The surface this antibody Fv covers is mostly helical, with an adjoining loop, and mixes lysines, arginines and glutamates with exposed aromatic rings. It belongs to a sigma factor-like helix-turn-helix DNA-binding protein from Veillonella.

The target sequence, possibly one domain of the protein: MDKDKALAEDIRRICHDIVKDVAGTVAKRKVNYYKSTERRLYAYSTLKVNIENYKKDLEDIKVESFERSKDFVTFMSNSGTKMQTDIETLREAKTLEIKRKMHIDECEIKEVDRALDAIANEEYKDIIRLYYFESKPQEEIAKLLHCVETTVWRQRKRLVDKLAIILYGADAVK

The starting design: VH: EVQLLESGGGLVQPGGSLRLSCAASGFTVSEVDMNWVRQAPGKGLEWVSSIWGYSGVTYYADSVKGRFTISRDNSKNTLYLQMNSLRAEDTAVYYCAGDLDDEYDYVWGQGTTVTVSS VL: DIQMTQSPSSLSASVGDRVTITCRSSQRIYDMLNWYQQKPGKAPKLLIFVADNLQSGVPSRFRGSGSETDFTLTISGLQPEDSATYYCQQDGGPRITFGGGTKVEIK

Predicted starting complex, target first:
């Protein structure tokens, strides 16, 4: 109880002090959650394109590796296997890096999709797609949705504020 | 302690190329939105390009799209602007700027001058 | 793109005067407008962010106001060191735009 408990208390006290310092630093930071949410909505379409490009890159690596493995084995048999291993290590590292990037982008897309699902029953939900994903001007959106531009503007702000709360939680209510 | 230092400006003929560099210290370029802003002699500020920190998404002014490429090298903590097919109207002081999340703090470099002249 | 129309293009005023600069956006940008000060040979300096928030270290004589499309920078009690060019800048979309600038000169 004595020595091990005292050490555990000391570690816990140090961790608490670090968390308190970090929380104080974060508390000084003013985050514009509306703006942050808009940036994530603007980025959404690009991330989807990235995913498709990553898939093509992975396919190209598989085709290249398969087509070249025969020639490489023959050359390496004459000069040694170390050369084949080095190239396969480089290809594996490139594959892992692409998969890591793809996973990060996929996780972001899933988080935005979950937020969009939470507004799926909103009367004006299509404003988000039309404005951020399709880059339509607000007068065209008003025409498509049979309303005035002022309605598009106000509903867009309201929906983004709601998405911000979904994405960032209680901090976005402040 | 937070600093941006641009380099790579100079005199170039129309149609030529330059690469501008912006070395950052005191923060990580991949964690903030980074921008290039230019100012022609006697003229106002004109945004050129952005790269967003987390996503790496890029945007360009119409006047430079297809000719300029913004990029970063995180191992060197450096922002770049590759400028191709330069025109006389690209003559300006080029600033790099970072939007640090902390209190909406913006950091600006001192600028590097690009002159496009025959 | 969101156009920013800034006026006047220049003004001349005396120390102690109230100076007003306006900026109008071509579409509603809520409160996503910044004001910058730039002195000759220097990089721009942020004065006001999110329409009416004073940046740390900026004198309280500077005040931002407005929303949606019409924004104003007011300098109450102009000082000699306020001689500069002022720019508004919209931050309401992914493509940033600046106003044309207002040169403030001391009489």
């Amino acid at each position: 109880m004595d020595k091990d408990k005292a050490l555990a208390e000391d570690i816990r006290r140090i961790c608490h002090d670090i968390v308190k310092d970090v929380a104080g630093t974060v508390a000084k930071r003013k985050v514009n959650y509306y703006k942050s949410t808009e940036r994530r909505l603007y980025a959404y379409s690009t991330l989807k394109v990235n995913i498709e490009n990553y898939k093509k890159d992975l396919e190209d690596i598989k085709v290249e590796s398969f087509e070249r493995s025969k020639d490489f084995v023959t050359f390496m048999s004459n000069s040694g296997t170390k050369m084949q291993t080095d190239i396969e290590t480089l290809r594996e590292a490139k594959t892992l890096e692409i998969k890591r990037k793809m996973h990060i982008d996929e996780c972001e897309i899933k988080e935005v999709d979950r937020a969009l699902d939470a507004i799926a029953n909103e009367e004006y939900k299509d404003i988000i797609r039309l404005y951020y994903f399709e880059s339509k001007p607000q007068e065209e959106i008003a025409k498509l949705l049979h309303c005035v531009e002022t309605t598009v503007w106000r509903q867009r702000k309201r929906l983004v504020d709601k998405l911000a709360i979904i994405l960032y939680g209680a901090d976005a209510v402040k | 302690e937070v600093q941006l230092l641009e380099s790579g400006g100079g005199l170039v003929q129309p149609g030529g190329s330059l690469r501008l560099s912006c070395a950052a210290s005191g923060f990580t370029v991949s964690e903030v939105d980074m921008n290039w802003v230019r100012q022609a002699p006697g003229k106002g500020l004109e945004w050129v390009s952005s790269i967003w920190g987390y996503s790496g998404v890029t945007y360009y002014a119409d006047s430079v799209k297809g000719r300029f490429t913004i990029s970063r090298d995180n191992s060197k903590n450096t922002l770049y602007l590759q400028m191709n097919s330069l025109r006389a109207e690209d003559t300006a002081v080029y600033y790099c700027a970072g939007d640090l999340d902390d209190e909406y703090d913006y950091v600006w470099g001192q600028g590097t001058t690009v002159t496009v002249s025959s | 793109d969101i156009q920013m129309t800034q006026s006047p293009s220049s003004l001349s005023a005396s120390v102690g005067d109230r100076v007003t600069i306006t900026c109008r956006s071509s579409q509603r940008i809520y409160d996503m407008l910044n004001w910058y000060q730039q002195k000759p040979g220097k990089a721009p300096k942020l004065l006001i962010f999110v329409a009416d928030n004073l940046q740390s270290g900026v004198p309280s004589r500077f005040r931002g106001s407005g929303s949606e499309t019409d924004f104003t920078l007011t300098i109450s009690g102009l000082q000699p060191e306020d001689s500069a060019t002022y720019y508004c800048q919209q931050d309401g979309g992914p493509r940033i735009t600046f106003g044309g600038g207002t040169k403030v000169e001391i009489k």

The structures and binding effects described here come from a prediction model, so they are plausible estimates and not measurements. Numbering is sequential along each chain. Antibody residues are marked VH or VL, and unmarked residues belong to the target.

At the start, VH D33, VH D99 and VL D91 form salt bridges with the target's basic pair, K35 and R39. VH W52 lies against R39 and Y42, VL P94 against Y42, and VH V57 against A43 and T46. CDR-L1 covers the patch around Y34, W153 and K157. Each step makes one mutation in the best design so far and is compared with that design.

The first step, VL R28->D in CDR-L1, leaves predicted affinity about the same. Like the arginine, the aspartate rests on W153, and it adds a salt bridge to K157. The antibody shifts, gaining polar contacts with Y131, N32 and K157, while VL Y30 loses its hold on W153 and VH Y104 leaves N32. Gains and losses may cancel, and the mutation is not kept.

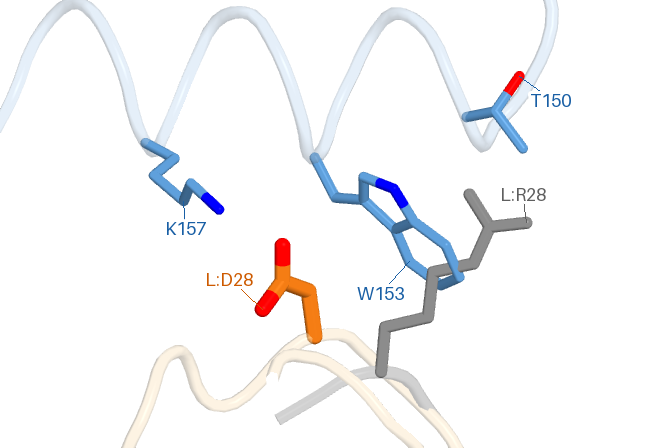
VL R28->D beside T150, W153 and K157, with the old side chain in gray, the new one in orange and target residues in blue. These views use one predicted model apiece and draw its polar contacts as dashes; a bond that most other predictions lack is treated as absent in the text.

With VL R95->L in CDR-L3, the calculation shows no real preference. Neither side chain makes a lasting contact with the target. Elsewhere, the salt bridge from VH D99 to K35 and the hydrogen bond from VL Y30 to the K157 backbone drop out at no evident cost. The starting design stays.

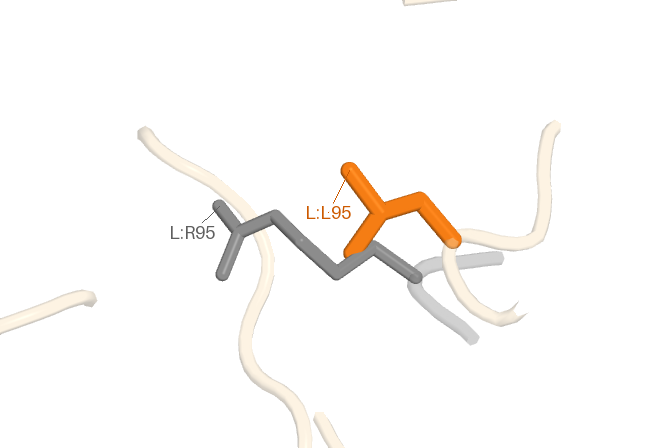
VL R95->L, with no target residue near enough to be drawn.

VH Y59->R in CDR-H2 is expected to give a weaker binder. The tyrosine only grazes Y42 and A43, yet with arginine the antibody can no longer be placed reliably. A flexible, charged side chain may suit this uncharged patch less well than a ring, though there is no dependable structure to confirm it. Tyrosine is retained.

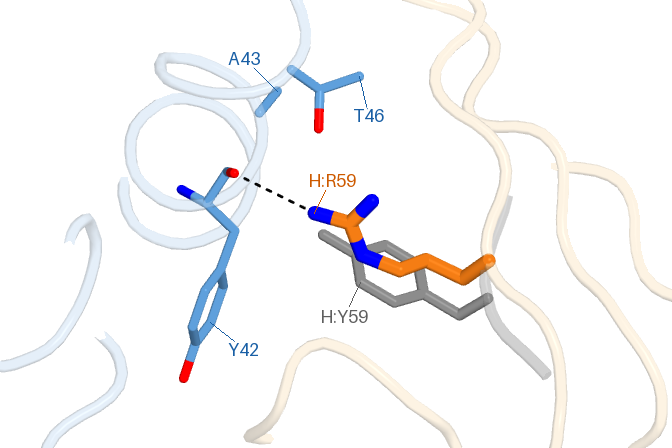
VH Y59->R beside target residues Y42, A43 and T46.

Predicted affinity is essentially unchanged by VH D101->W in CDR-H3. The aspartate brushes K30, and the much larger tryptophan only skims K30, V31 and S36, while VL Y30 loses its hydrogen bond to the K157 backbone. A large ring generally pays off when it becomes buried, which does not seem to happen here. The mutation is set aside.

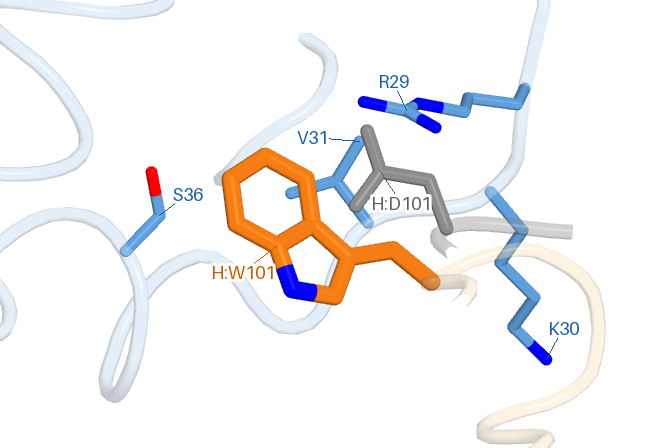
VH D101->W near target residues R29, K30, V31 and S36.

VH Y54->R in CDR-H2 is favored by the calculation. The tyrosine makes marginal contact with E108, the arginine has no consistent partner in this model, and VL Y30 again loses its bond to the K157 backbone. These contacts do not explain the gain, although longer-range attraction to the acidic surface around E108 is a possibility. This variant becomes the best design so far.

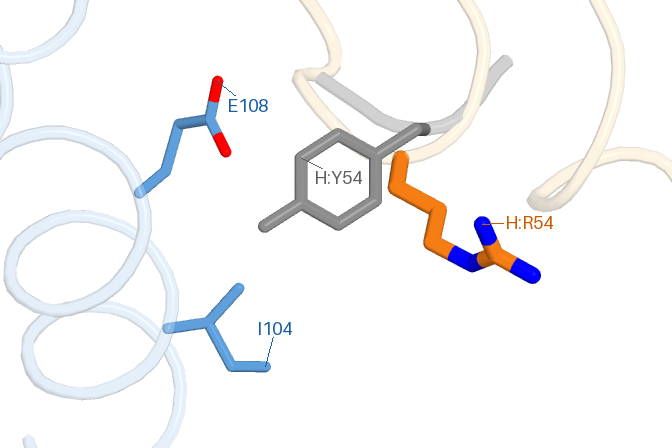
VH Y54->R near target residues I104 and E108.

With VH D33->R in CDR-H1, predicted affinity decreases sharply. The aspartate forms a salt bridge with R39, and the arginine variant yields no trustworthy binding arrangement. Reversing the charge probably replaces an attraction with a repulsion and crowds the site as well. The aspartate stays.

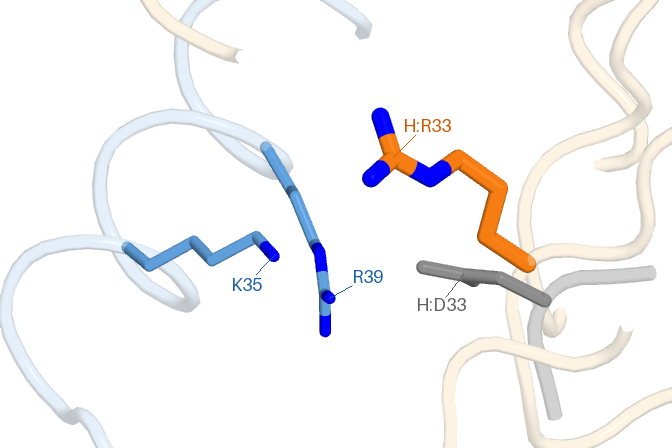
VH D33->R beside target residues K35 and R39.

VL S56->D in CDR-L2 is neutral in the calculation. Neither serine nor aspartate engages the target. Although the target has many basic residues, an added negative charge this far from them apparently does little, and it is not carried forward.

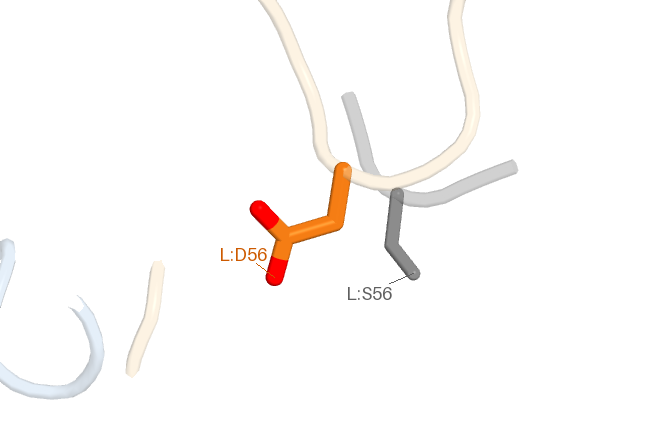
VL S56->D, with no target residue within drawing range.

The neighboring mutation, VL Q55->D, is expected to bind about as well as the best design so far. The target's R29 is in the vicinity, but neither side chain forms a persistent contact. Being near an opposite charge does not ensure a salt bridge, and the glutamine remains.

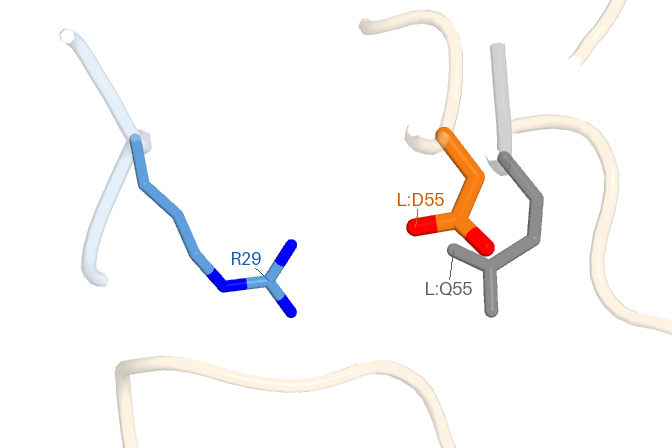
VL Q55->D with target residue R29.

VH S55->F in CDR-H2 is disfavored by the calculation. The serine lightly touches A43 and L47, whereas the phenylalanine packs against L47, I104 and E108. More packing would ordinarily seem helpful, so the contacts alone do not account for the result. One possible cost is that the ring shields the charged E108 from water. Serine is kept.

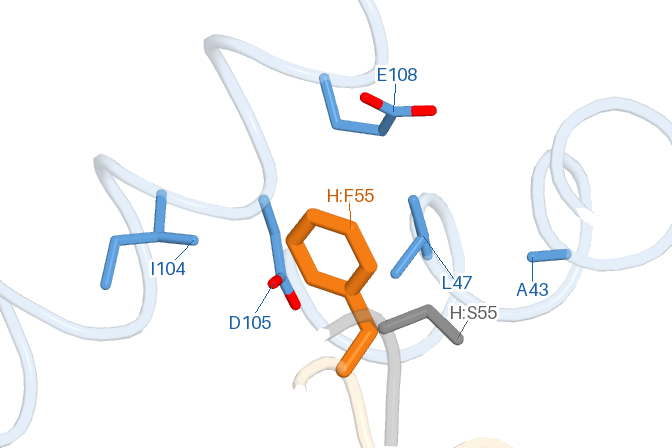
VH S55->F among target residues A43, L47, I104, D105 and E108.

VL G92->Y in CDR-L3 is expected to give a much weaker binder. The glycine just reaches E38, and with tyrosine the model finds no convincing placement for the antibody. There may be no room for a ring, or the loop may need a backbone shape that glycine adopts most easily. The mutation is dropped.

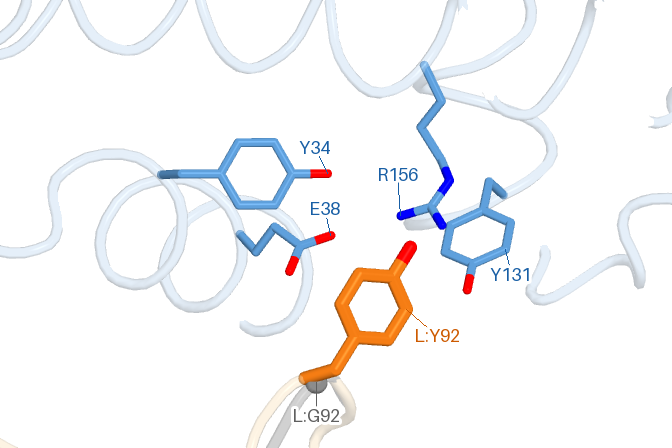
VL G92->Y, with the variant laid onto the earlier design's pose, near target residues Y34, E38, Y131 and R156.

Predicted affinity decreases with VL Y30->W in CDR-L1. The tyrosine lies against Y34, W153 and K157, and hydrogen bonds to R156 and the W153 backbone. Tryptophan keeps the packing partners but loses those bonds. The antibody also shifts, and VL D91 no longer packs against K35. The larger ring may be hard to accommodate, and it is not adopted.

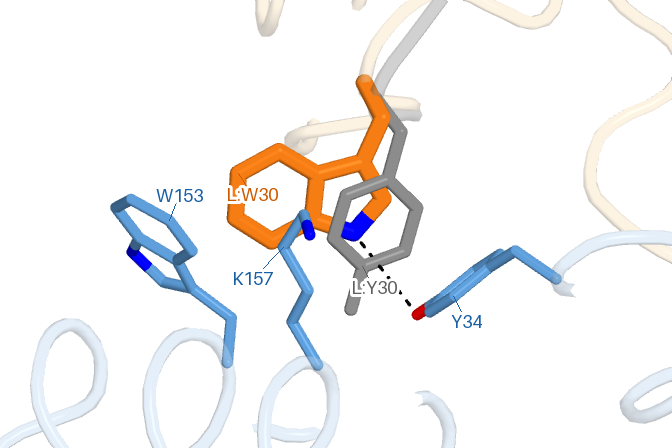
VL Y30->W, with the old binder laid onto the new pose, beside target residues Y34, W153 and K157.

At the same position, predicted affinity increases with VL Y30->V. Valine also sits against Y34, W153 and K157, and this variant gives up the same hydrogen bonds and the same VL D91 packing, so those losses alone cannot explain the tryptophan result. New contacts appear elsewhere: VH Y106 hydrogen bonds to K35, VL R28 meets T150, and VL M32 meets N32.

Size offers a reading that fits tryptophan, tyrosine and valine alike: a compact hydrophobic group may cover this patch while letting its neighbors settle closer. VL V30 joins VH R54 in the best design so far.

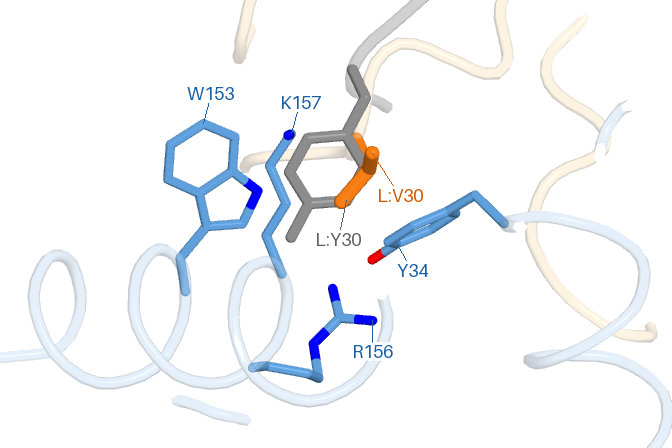
VL Y30->V beside target residues Y34, W153, R156 and K157.

VH W52->R in CDR-H2 is strongly disfavored by the calculation. The tryptophan lies against R39 and Y42, and its broad ring is well suited to both an arginine and another aromatic residue. After the mutation, no reliable complex emerges. Removing that surface and putting a positive charge next to R39 are both likely penalties, and tryptophan stays.

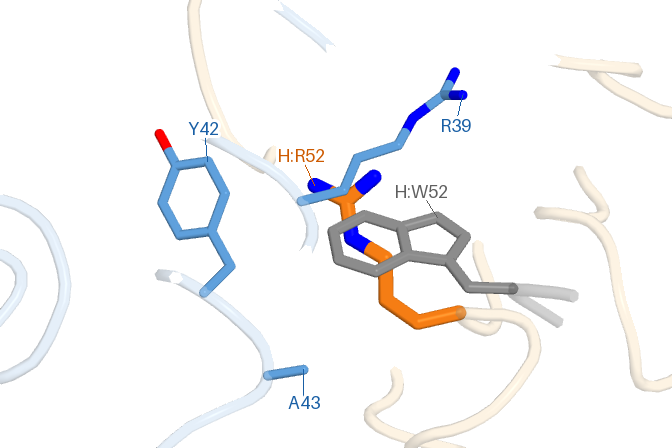
VH W52->R beside target residues R39, Y42 and A43.

VH V57->A, in the same loop, is expected to give a weaker binder. Valine touches A43 and T46, whereas alanine keeps only T46. The antibody moves, bringing VH S55 onto L47 and N50 and placing VH E31 near the similarly charged D21. VH Y104 loses its packing against V31. VH R54, which has acquired target contacts in the best design so far, loses its packing against R40 and its salt bridge to E111. Valine may act as a spacer that positions the loop, and it is retained.

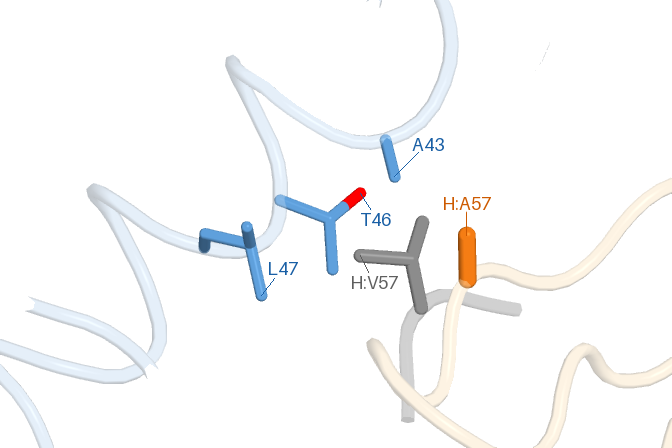
VH V57->A beside target residues A43, T46 and L47.

VL M32->E in CDR-L1 is expected to give a stronger binder. The methionine rests against the target's N32 and K35. Glutamate preserves the K35 packing and makes a hydrogen bond to N32, while VH D33 gains packing against R39 and VL R28 against E149. A carboxylate plausibly suits this polar, positively charged spot better than methionine does, even without a modelled salt bridge to K35. The mutation is carried forward.

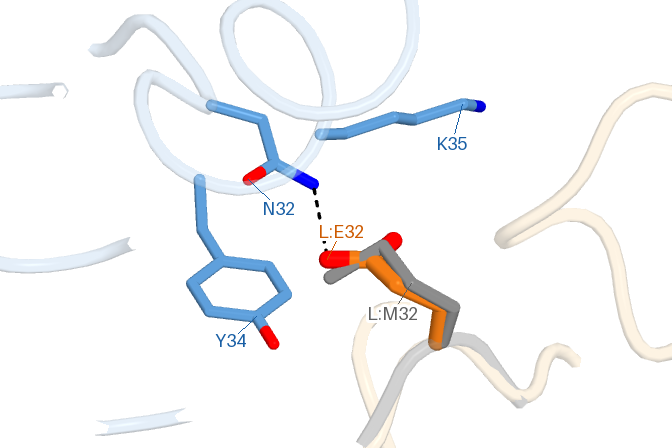
VL M32->E beside target residues N32, Y34 and K35.

With VH V57->I in CDR-H2, predicted affinity decreases. Isoleucine contacts A43 and T46 just as valine does, but VH R54 loses its salt bridge to E108 and draws away from R40, giving up packing along with a like-charge approach. The extra carbon may nudge the loop out of place. Since both alanine and isoleucine disturb VH R54, valine appears to be the closest fit of those tried, and it stays.

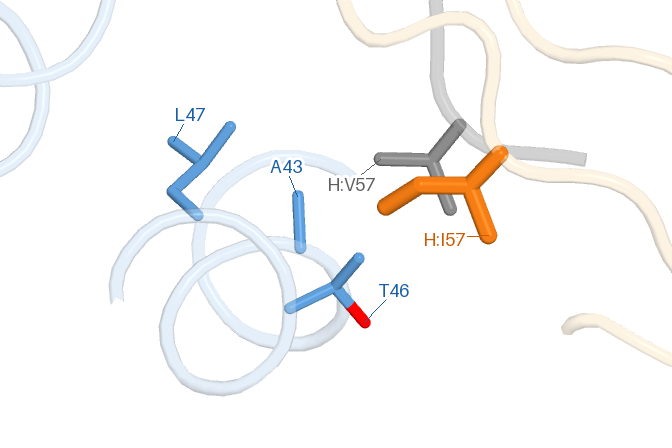
VH V57->I beside target residues A43, T46 and L47.

The best design overall combines VH Y54->R, VL Y30->V and VL M32->E. It is expected to be a much stronger binder than the starting antibody, and its interface is modelled with confidence.

The final design: VH: EVQLLESGGGLVQPGGSLRLSCAASGFTVSEVDMNWVRQAPGKGLEWVSSIWGRSGVTYYADSVKGRFTISRDNSKNTLYLQMNSLRAEDTAVYYCAGDLDDEYDYVWGQGTTVTVSS VL: DIQMTQSPSSLSASVGDRVTITCRSSQRIVDELNWYQQKPGKAPKLLIFVADNLQSGVPSRFRGSGSETDFTLTISGLQPEDSATYYCQQDGGPRITFGGGTKVEIK

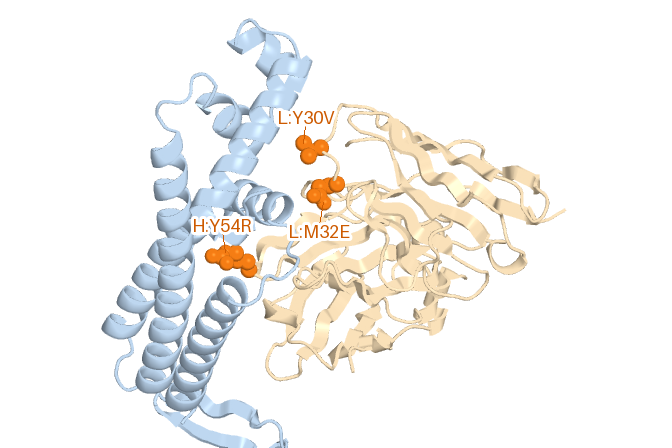
The whole final complex, with the target in pale blue, the binder in pale orange and the side chains that differ from the start as orange spheres.

Against this target, the predictions favor acidic side chains facing the basic residues: VH D33 at R39, VH D99 and VL D91 at K35, and VH D102 at R29. VL E32 and VH Y106 add hydrogen bonds to N32 and K35, respectively. At the acidic patch they favor a positive charge, with VH R54 pairing with E108 and E111 in the final model.

The favored packing uses the aromatic VH W52 against R39 and Y42, supported by VL P94 on Y42 and VH Y104 along the loop from K30 to N32. Compact hydrophobic side chains are preferred at VH V57, against A43 and T46, and at VL V30, against Y34, W153 and K157.

The calculations argue against arginine at VH 33, 52 or 59, against large rings at VH 55, VL 30 or VL 92, and against shrinking or enlarging VH V57. Mutations at positions with no lasting target contact mostly bring no predicted benefit, and an added contact is worth judging by what happens to the rest of the interface.